# Designing an antibody Fv against a bacterial cytotoxin

The target is a bacterial cytotoxin: MKIIRSPRFDRAYKKLPNEIKELFKNKFRLFISSNMKHPSLRVKRIKGTKDIWEASIGMNYRFTFQKIESNVNLRVIGGHKVVEKP

The starting Fv, with heavy and light chains each numbered sequentially: VH: EVQLVESGGGLVKPGGSLRLSCAASGFTFSNFWMHWVRQTPEKRLEWVATINYDGSETYFPDSVKGRFTISRDNAKNSLYLQMNSLRAEDTAVYYCARMPYPPWDDPEPGKAVWGQGTTVTVSS VL: DIVMTQTPLSLSVTPGQPASISCKSSQRLDEEEDPGVVNWYLQKPGQSPQLLIYYDSDRASGVPDRFSGSGSGTDFTLKISRVEAEDVGVYYCMQEDDDHLTFGGGTKVEIK

The predicted pose of the binder on its target:
Amino acid sequence: MKIIRSPRFDRAYKKLPNEIKELFKNKFRLFISSNMKHPSLRVKRIKGTKDIWEASIGMNYRFTFQKIESNVNLRVIGGHKVVEKP
Amino acid sequence: EVQLVESGGGLVKPGGSLRLSCAASGFTFSNFWMHWVRQTPEKRLEWVATINYDGSETYFPDSVKGRFTISRDNAKNSLYLQMNSLRAEDTAVYYCARMPYPPWDDPEPGKAVWGQGTTVTVSS
Amino acid sequence: DIVMTQTPLSLSVTPGQPASISCKSSQRLDEEEDPGVVNWYLQKPGQSPQLLIYYDSDRASGVPDRFSGSGSGTDFTLKISRVEAEDVGVYYCMQEDDDHLTFGGGTKVEIK
């Protein structure tokens, strides 16, 4: 699994509180090692989109992504509002 | 080493067309959003176009929207800019560019790559 | 569209002295869902622009630690703690967000 990042993801990540950045790093290791399947990630497709998915990194934070062949494109990270513009 | 090499610049009359090319090497081209940026004779830098990983999303400033098209061929590691209805104000050095990735989870963080540029002159 | 206002237009500096360059954006860059960032470039004569600072404050690979970036909201600053002869050229700030990349007008730095 190869990881591609959108510029929007990277800008949003830069602006996160440091505590949330650490949560993401831990959850992202789990995301990779479990091939997105670990139950704590709560991976699900975002309703109303063709192939945009979300994964949880904490109670209030998540990131969105697309599956592109054998690659994963990280789209945005943040609070609950990211699902409104995933 | 990471390289971007632009080509296809030249002299063209107003209303004419040109197609610019950018050959990429030394990195996984299909992993990056790619950009065209131009530098005017007055030395102003102006963004021209952006394309995402697979070309499904493109973005343009109003000054070129409808006249310019950006495309990519990931199998050939190539980026293209089709310029139509050229105007004198499009005279510039055109760069293809890869913007920097942030420092986490990147083998080469903080590396922006710009080509050496190709010159487009639009003149009667 | 966001406008980046860069000051000063030119700067003449004695070697070893500090320099400071300012960029102001016409809109805040700390929007939650789609924040913007500021990058800084140096263009030496006859060369393409080279990255100094990206994402407001991160130093690019190989850039000396005398270069630093700071700022938030609408106000962003590039500082050179001790200007050297190799630092001459034109400095540009650049804002990026989802829809746009926007450059400042440039600051020419010369050695006195």

All structures and binding changes here are computed predictions, unconfirmed by measurement.

## 1. Heavy Y53L

Heavy Tyr53, in CDR-H2, rests against target Ile4 and Asn73. Could leucine give the binder a tighter hold?

No, the predicted hold stays similar, and the starting Fv remains the working design. Leucine keeps the Ile4 contact but loses Asn73, while heavy Tyr101 leaves target Arg5. Covering Ile4 may be what matters here.

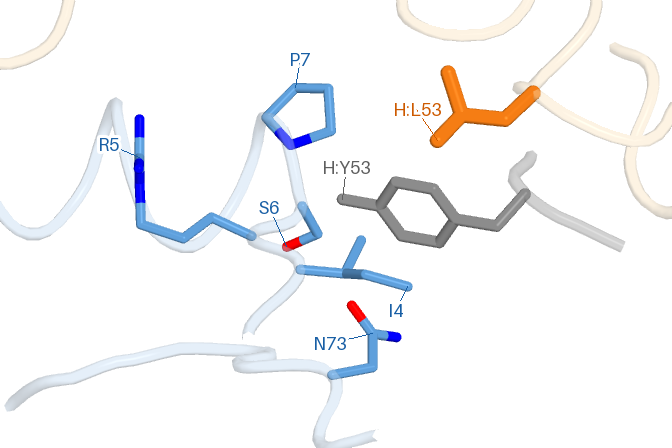
Heavy Y53L near target Ile4 and Asn73, with the old side chain gray, the new one orange and target residues blue. Each close-up shows one of several predicted models, with close polar atoms joined by dashes; a bond that most other predictions lack is treated as absent in the text.

## 2. Heavy W104E + light G36Y

Heavy Trp104, in CDR-H3, nestles among target Arg5, Phe9, Tyr13 and Phe24. Light Gly36, in CDR-L1, makes a backbone hydrogen bond to target Lys15. How does this variant fare against the working design?

It is predicted to fare worse, and its complex cannot be modelled reliably. Glutamate probably suits the aromatic patch poorly, and tyrosine may crowd the light-chain loop; either could be responsible.

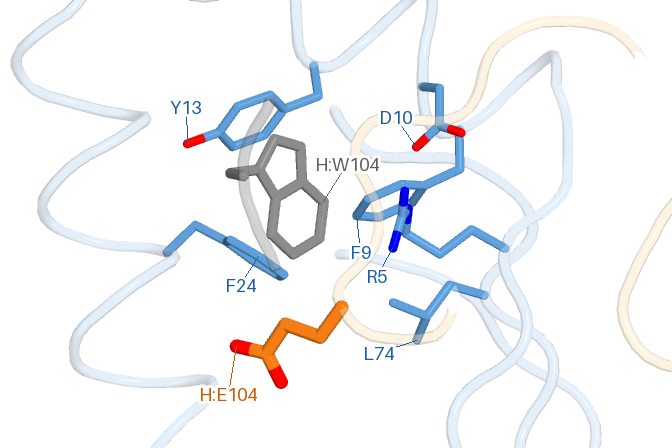
Heavy W104E, laid onto the earlier design's pose, near target Phe9, Tyr13 and Phe24.

## 3. Heavy W33M + heavy D105E

Heavy Trp33, in CDR-H1, lies against target Pro7, while heavy Asp105 grazes target Arg5 and Phe28. What would you expect from these swaps?

Expect weaker binding. No dependable pose emerges. Flexible methionine may cover proline less well than a flat ring does, though the longer acid could also contribute.

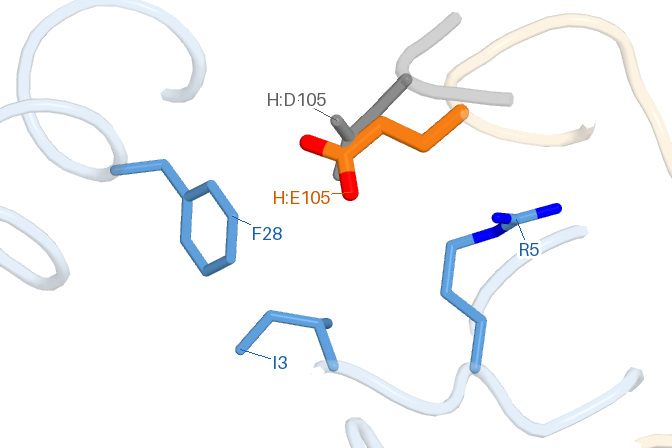
Heavy D105E near target Ile3, Arg5 and Phe28.

## 4. Heavy Y53D + light D58W

Heavy Tyr53 touches target Ile4 and Asn73, and light Asp58, in CDR-L2, forms a salt bridge with target Lys14. Would these swaps make binding worse or better?

Far worse, by prediction, with the binder's placement uncertain. Plausible costs are a charge beside nonpolar Ile4 and the removal of an acid that paired with Lys14.

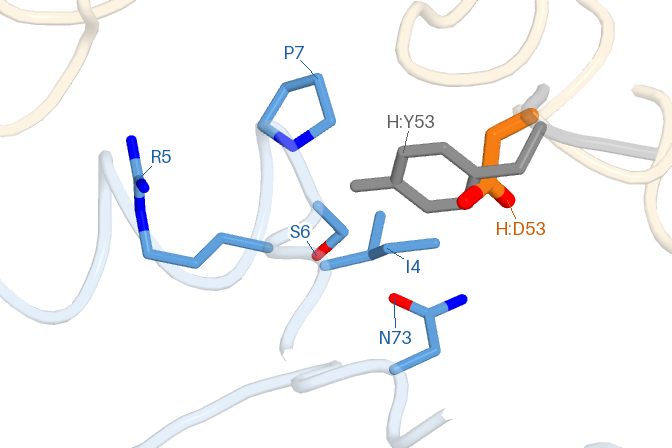
Heavy Y53D near target Ile4 and Asn73.

## 5. Heavy Y53H

Histidine replaces heavy Tyr53 against target Ile4 and Asn73. In which direction, if any, does binding move?

Predicted binding hardly moves, so tyrosine stays. Histidine keeps both contacts, suggesting that a smaller ring serves and that the tyrosine hydroxyl adds little.

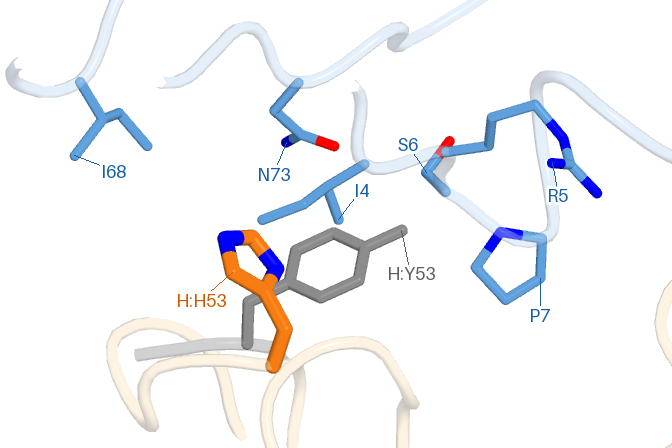
Heavy Y53H near target Ile4, Ile68 and Asn73.

## 6. Heavy P109Y + light S57D

Heavy Pro109, in CDR-H3, has no consistent target contact, while light Ser57 hydrogen-bonds to target Lys14. Is this variant an improvement or a regression?

A predicted improvement, and both swaps enter the working design. Heavy Tyr109 lies against target Arg5, and light Asp57 forms a salt bridge with Lys14. Heavy Tyr101 also reaches target Pro7.

Together these gains seem to outweigh the contacts lost between heavy Trp104 and target Tyr13, light Glu33 and target Arg8, and light Asp34 and target Lys85. Neither swap can be credited alone.

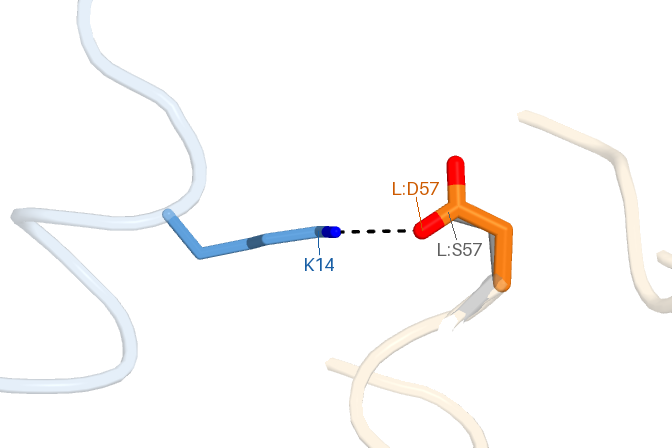
Light S57D beside target Lys14.

## 7. Light V37W + light E96N

Light Val37 and Glu96 both press against target Arg11, the glutamate adding a salt bridge from CDR-L3. Could these swaps tighten the hold?

No, the predicted hold is far looser, with no trustworthy pose. Tryptophan may be too bulky beside Arg11, and neutral asparagine cannot balance its charge.

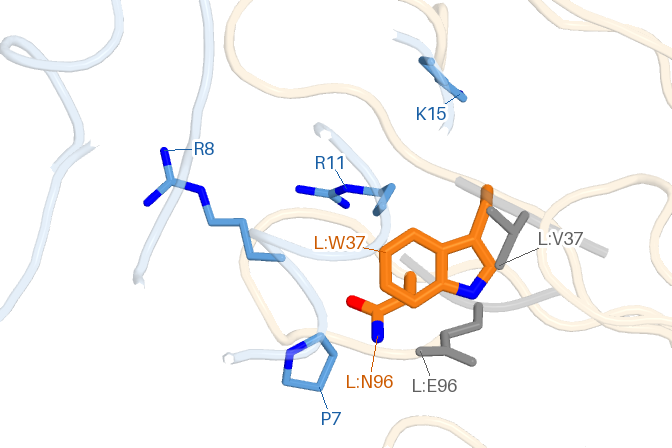
Light V37W + light E96N near target Arg8, Arg11 and Lys15.

## 8. Light P35K + light D58Q

Light Pro35 sits against target Arg11 and Ala12, with a backbone hydrogen bond to Arg11. Light Asp58 pairs with target Lys14. How does the binder fare with both replaced?

It is predicted to fare far worse, and its position is unresolved. Adding a positive charge while removing a negative one probably clashes with this basic helix. Losing proline may also loosen CDR-L1.

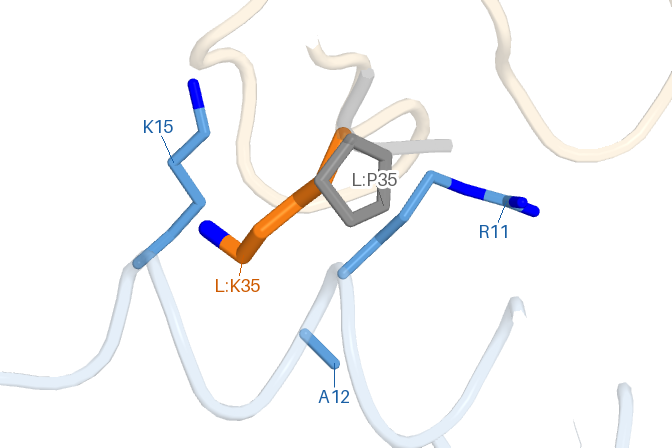
Light P35K near target Arg11, Ala12 and Lys15.

## 9. Light D97K

Light Asp97, in CDR-L3, makes a backbone hydrogen bond to target Arg11. What would you expect from reversing its charge?

Expect much stronger binding; the swap joins the working design. Lysine only brushes Arg11. Light Asp99 gains a salt bridge to that arginine, while light Asp98 loses its bridges to target Arg8 and Arg11 and its packing against Arg8.

The loop may settle differently, but these contacts do not explain so large a gain.

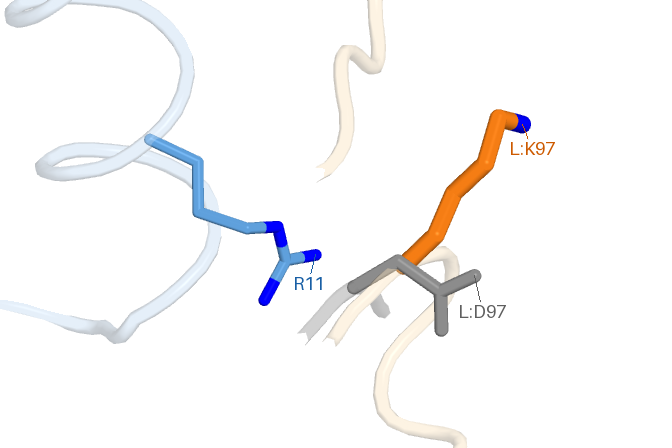
Light D97K beside target Arg11.

## 10. Heavy N31I + heavy Y101G

Heavy Asn31, in CDR-H1, hydrogen-bonds to target Lys2, and heavy Tyr101 leans on target Arg5 and Pro7. Would these swaps make binding worse or better?

Better, by prediction, and both are carried forward. Isoleucine makes a nonpolar contact with target Ile4, while glycine just skims target Arg5 and Asp10. Heavy Trp33 now reaches target Ser6, and heavy Pro102 and Trp104 meet target Tyr13.

Removing the bulky ring may let CDR-H3 seat more closely, though the isoleucine could equally supply the gain.

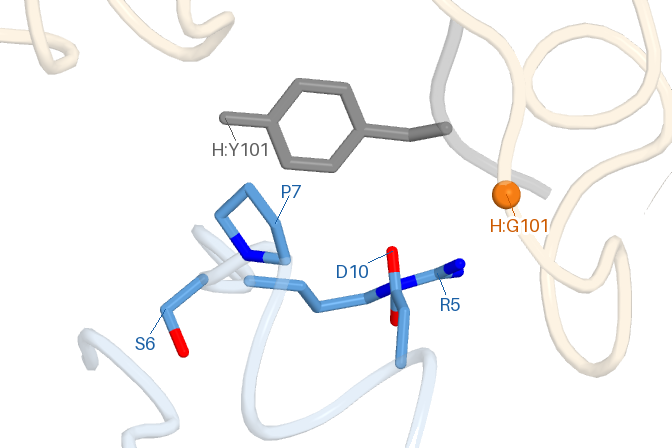
Heavy Y101G near target Arg5, Pro7 and Asp10.

## 11. Heavy P102I + light K97L

Heavy Pro102 lies against target Asp10 and Tyr13 and makes a backbone hydrogen bond to target Arg5. Light Lys97 grazes target Arg11. Which way does binding move with these swaps?

Predicted binding moves sharply downward. Isoleucine keeps the backbone bond, adds one to Asp10 and trades Tyr13 for target Lys14. Leucine makes no lasting contact.

Although the light chain gains bonds to target Lys15 and Lys85, heavy Trp104 loses target Phe28 and Leu74, and heavy Asp105 loses its salt bridge to Arg5. Proline may hold CDR-H3 in shape, but removing the favorable lysine could matter too.

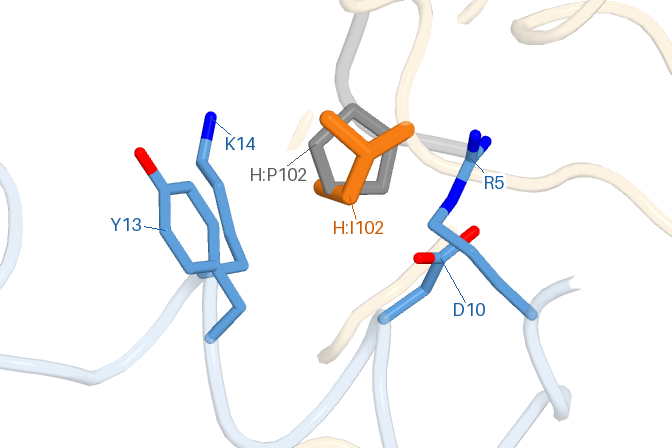
Heavy P102I near target Arg5, Asp10, Tyr13 and Lys14.

## 12. Light L29I + light Y55F

Light Leu29 scarcely reaches target Lys15. Light Tyr55 spans target Asp10, Arg11 and Lys14, with a backbone hydrogen bond to Lys14. Is this variant an improvement or a regression?

Neither; it is predicted to perform on par, and the working design stands. Isoleucine has no stable contact, and phenylalanine keeps the packing without the hydrogen bond. The ring seems to do most of the work.

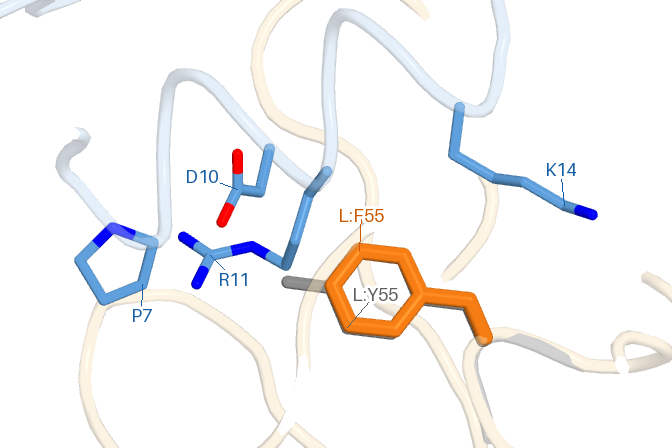
Light Y55F near target Asp10, Arg11 and Lys14.

## 13. Heavy Y53N + light E96R

Heavy Tyr53 now covers target Ile4, Ile68 and Asn73, while light Glu96 only brushes target Arg11. Could these swaps give a tighter hold?

No, the modelled hold is looser. Asparagine retains only Ile4, and the new arginine touches target Pro7 but brings positive charge close to Arg11. Heavy Tyr109 also loses its hydrogen bond to the backbone of target Ile3. Repulsion and reduced packing may both contribute.

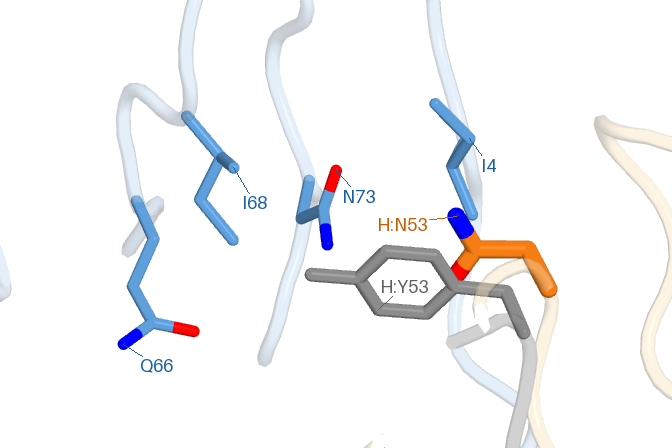
Heavy Y53N near target Ile4, Ile68 and Asn73.

## 14. Heavy W104E + light E96W

Heavy Trp104 is now surrounded by target Arg5, Phe9, Tyr13, Phe24, Lys25, Phe28 and Leu74. Light Glu96 skims target Arg11. How does this variant fare?

It fares far worse in the prediction. Glutamate makes only glancing contact with target Tyr13 and Lys21, while light Trp96 rests on target Pro7. Heavy Pro102 loses its bond to Arg5 and its packing against Tyr13, and heavy Tyr109 loses its bond to target Ile3.

Light Glu33 and Asp34 gain bonds to target Arg8, apparently too little to compensate. Vacating the hydrophobic pocket is the likeliest cost, although W104E is never tested alone.

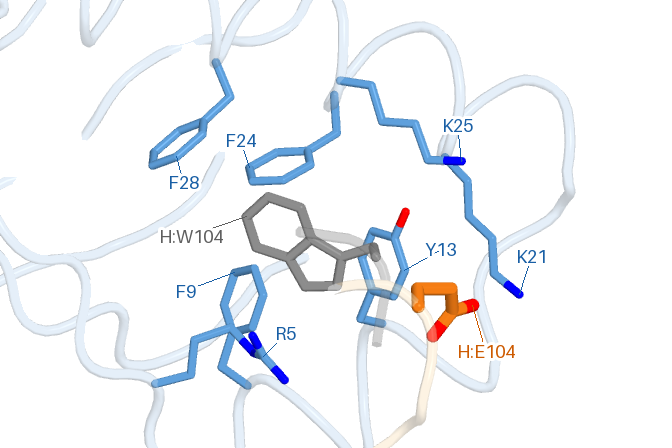
Heavy W104E near target Phe9, Tyr13, Lys21, Phe24 and Phe28.

## 15. Heavy G101Y + heavy P102R

Heavy Gly101 lightly touches target Arg5 and Asp10. Heavy Pro102 sits against target Asp10 and Tyr13, with its backbone bond to Arg5. What would you expect from these swaps?

Expect weaker binding. Tyrosine regains target Pro7. Arginine keeps the backbone bond but shifts onto target Lys14, with its charge near both that lysine and target Lys21. Repulsion and an altered loop shape are plausible causes.

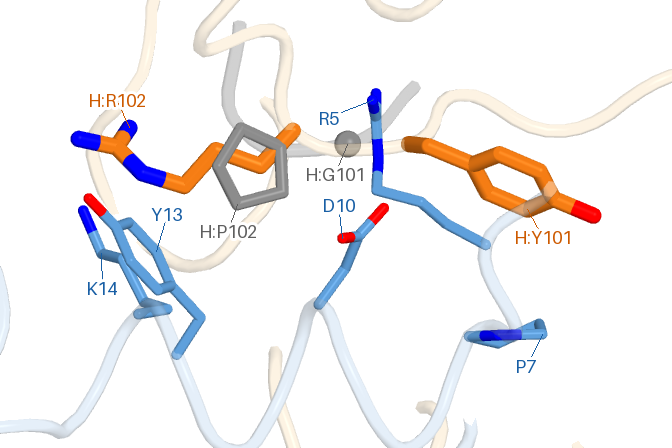
Heavy G101Y + heavy P102R near target Pro7, Asp10, Tyr13 and Lys14.

## What this target wants from a binder

The best design is variant 10, predicted to bind far better than the start. It carries heavy N31I + Y101G + P109Y and light S57D + D97K.

Its sequence: VH: EVQLVESGGGLVKPGGSLRLSCAASGFTFSIFWMHWVRQTPEKRLEWVATINYDGSETYFPDSVKGRFTISRDNAKNSLYLQMNSLRAEDTAVYYCARMPGPPWDDPEYGKAVWGQGTTVTVSS VL: DIVMTQTPLSLSVTPGQPASISCKSSQRLDEEEDPGVVNWYLQKPGQSPQLLIYYDDDRASGVPDRFSGSGSGTDFTLKISRVEAEDVGVYYCMQEKDDHLTFGGGTKVEIK

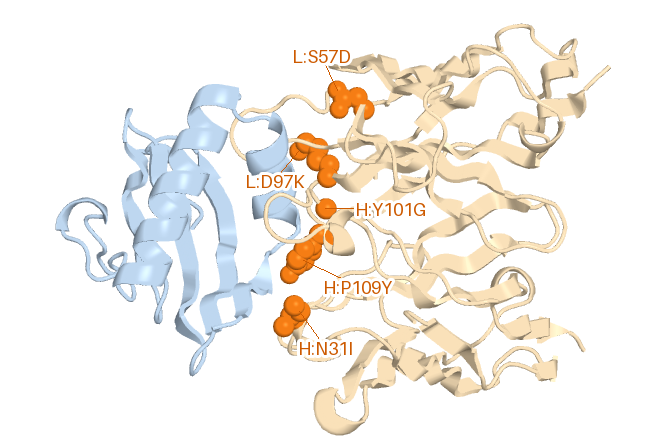
The final complex, with the target pale blue, the binder pale orange and side chains that differ from the start as orange spheres.

On the heavy chain, the predictions favor a large aromatic residue at 104, filling the pocket around target Phe9, Tyr13 and Phe24. Glycine at 101 and proline at 102 appear to help seat it, while heavy Asp105 and Tyr109 engage target Arg5. Heavy Ile31, Trp33 and Tyr53 cover the stretch from target Ile4 to Pro7, and position 53 also accepts leucine or histidine.

On the light chain, they favor acids at 34, 56, 57, 58 and 99, facing target Arg11, Lys14 and Lys15. Compact light Pro35, Gly36 and Val37 fit against that helix, alongside tyrosine or phenylalanine at 55. More acid is not always better, since light 97 favors lysine over aspartate.

The predictions argue against acids at heavy 53 or 104, positive charge at heavy 102 or light 35 or 96, bulky rings at light 36 or 37, and removing the acid at light 58. These cautions all come from paired swaps, so each position's share remains an inference.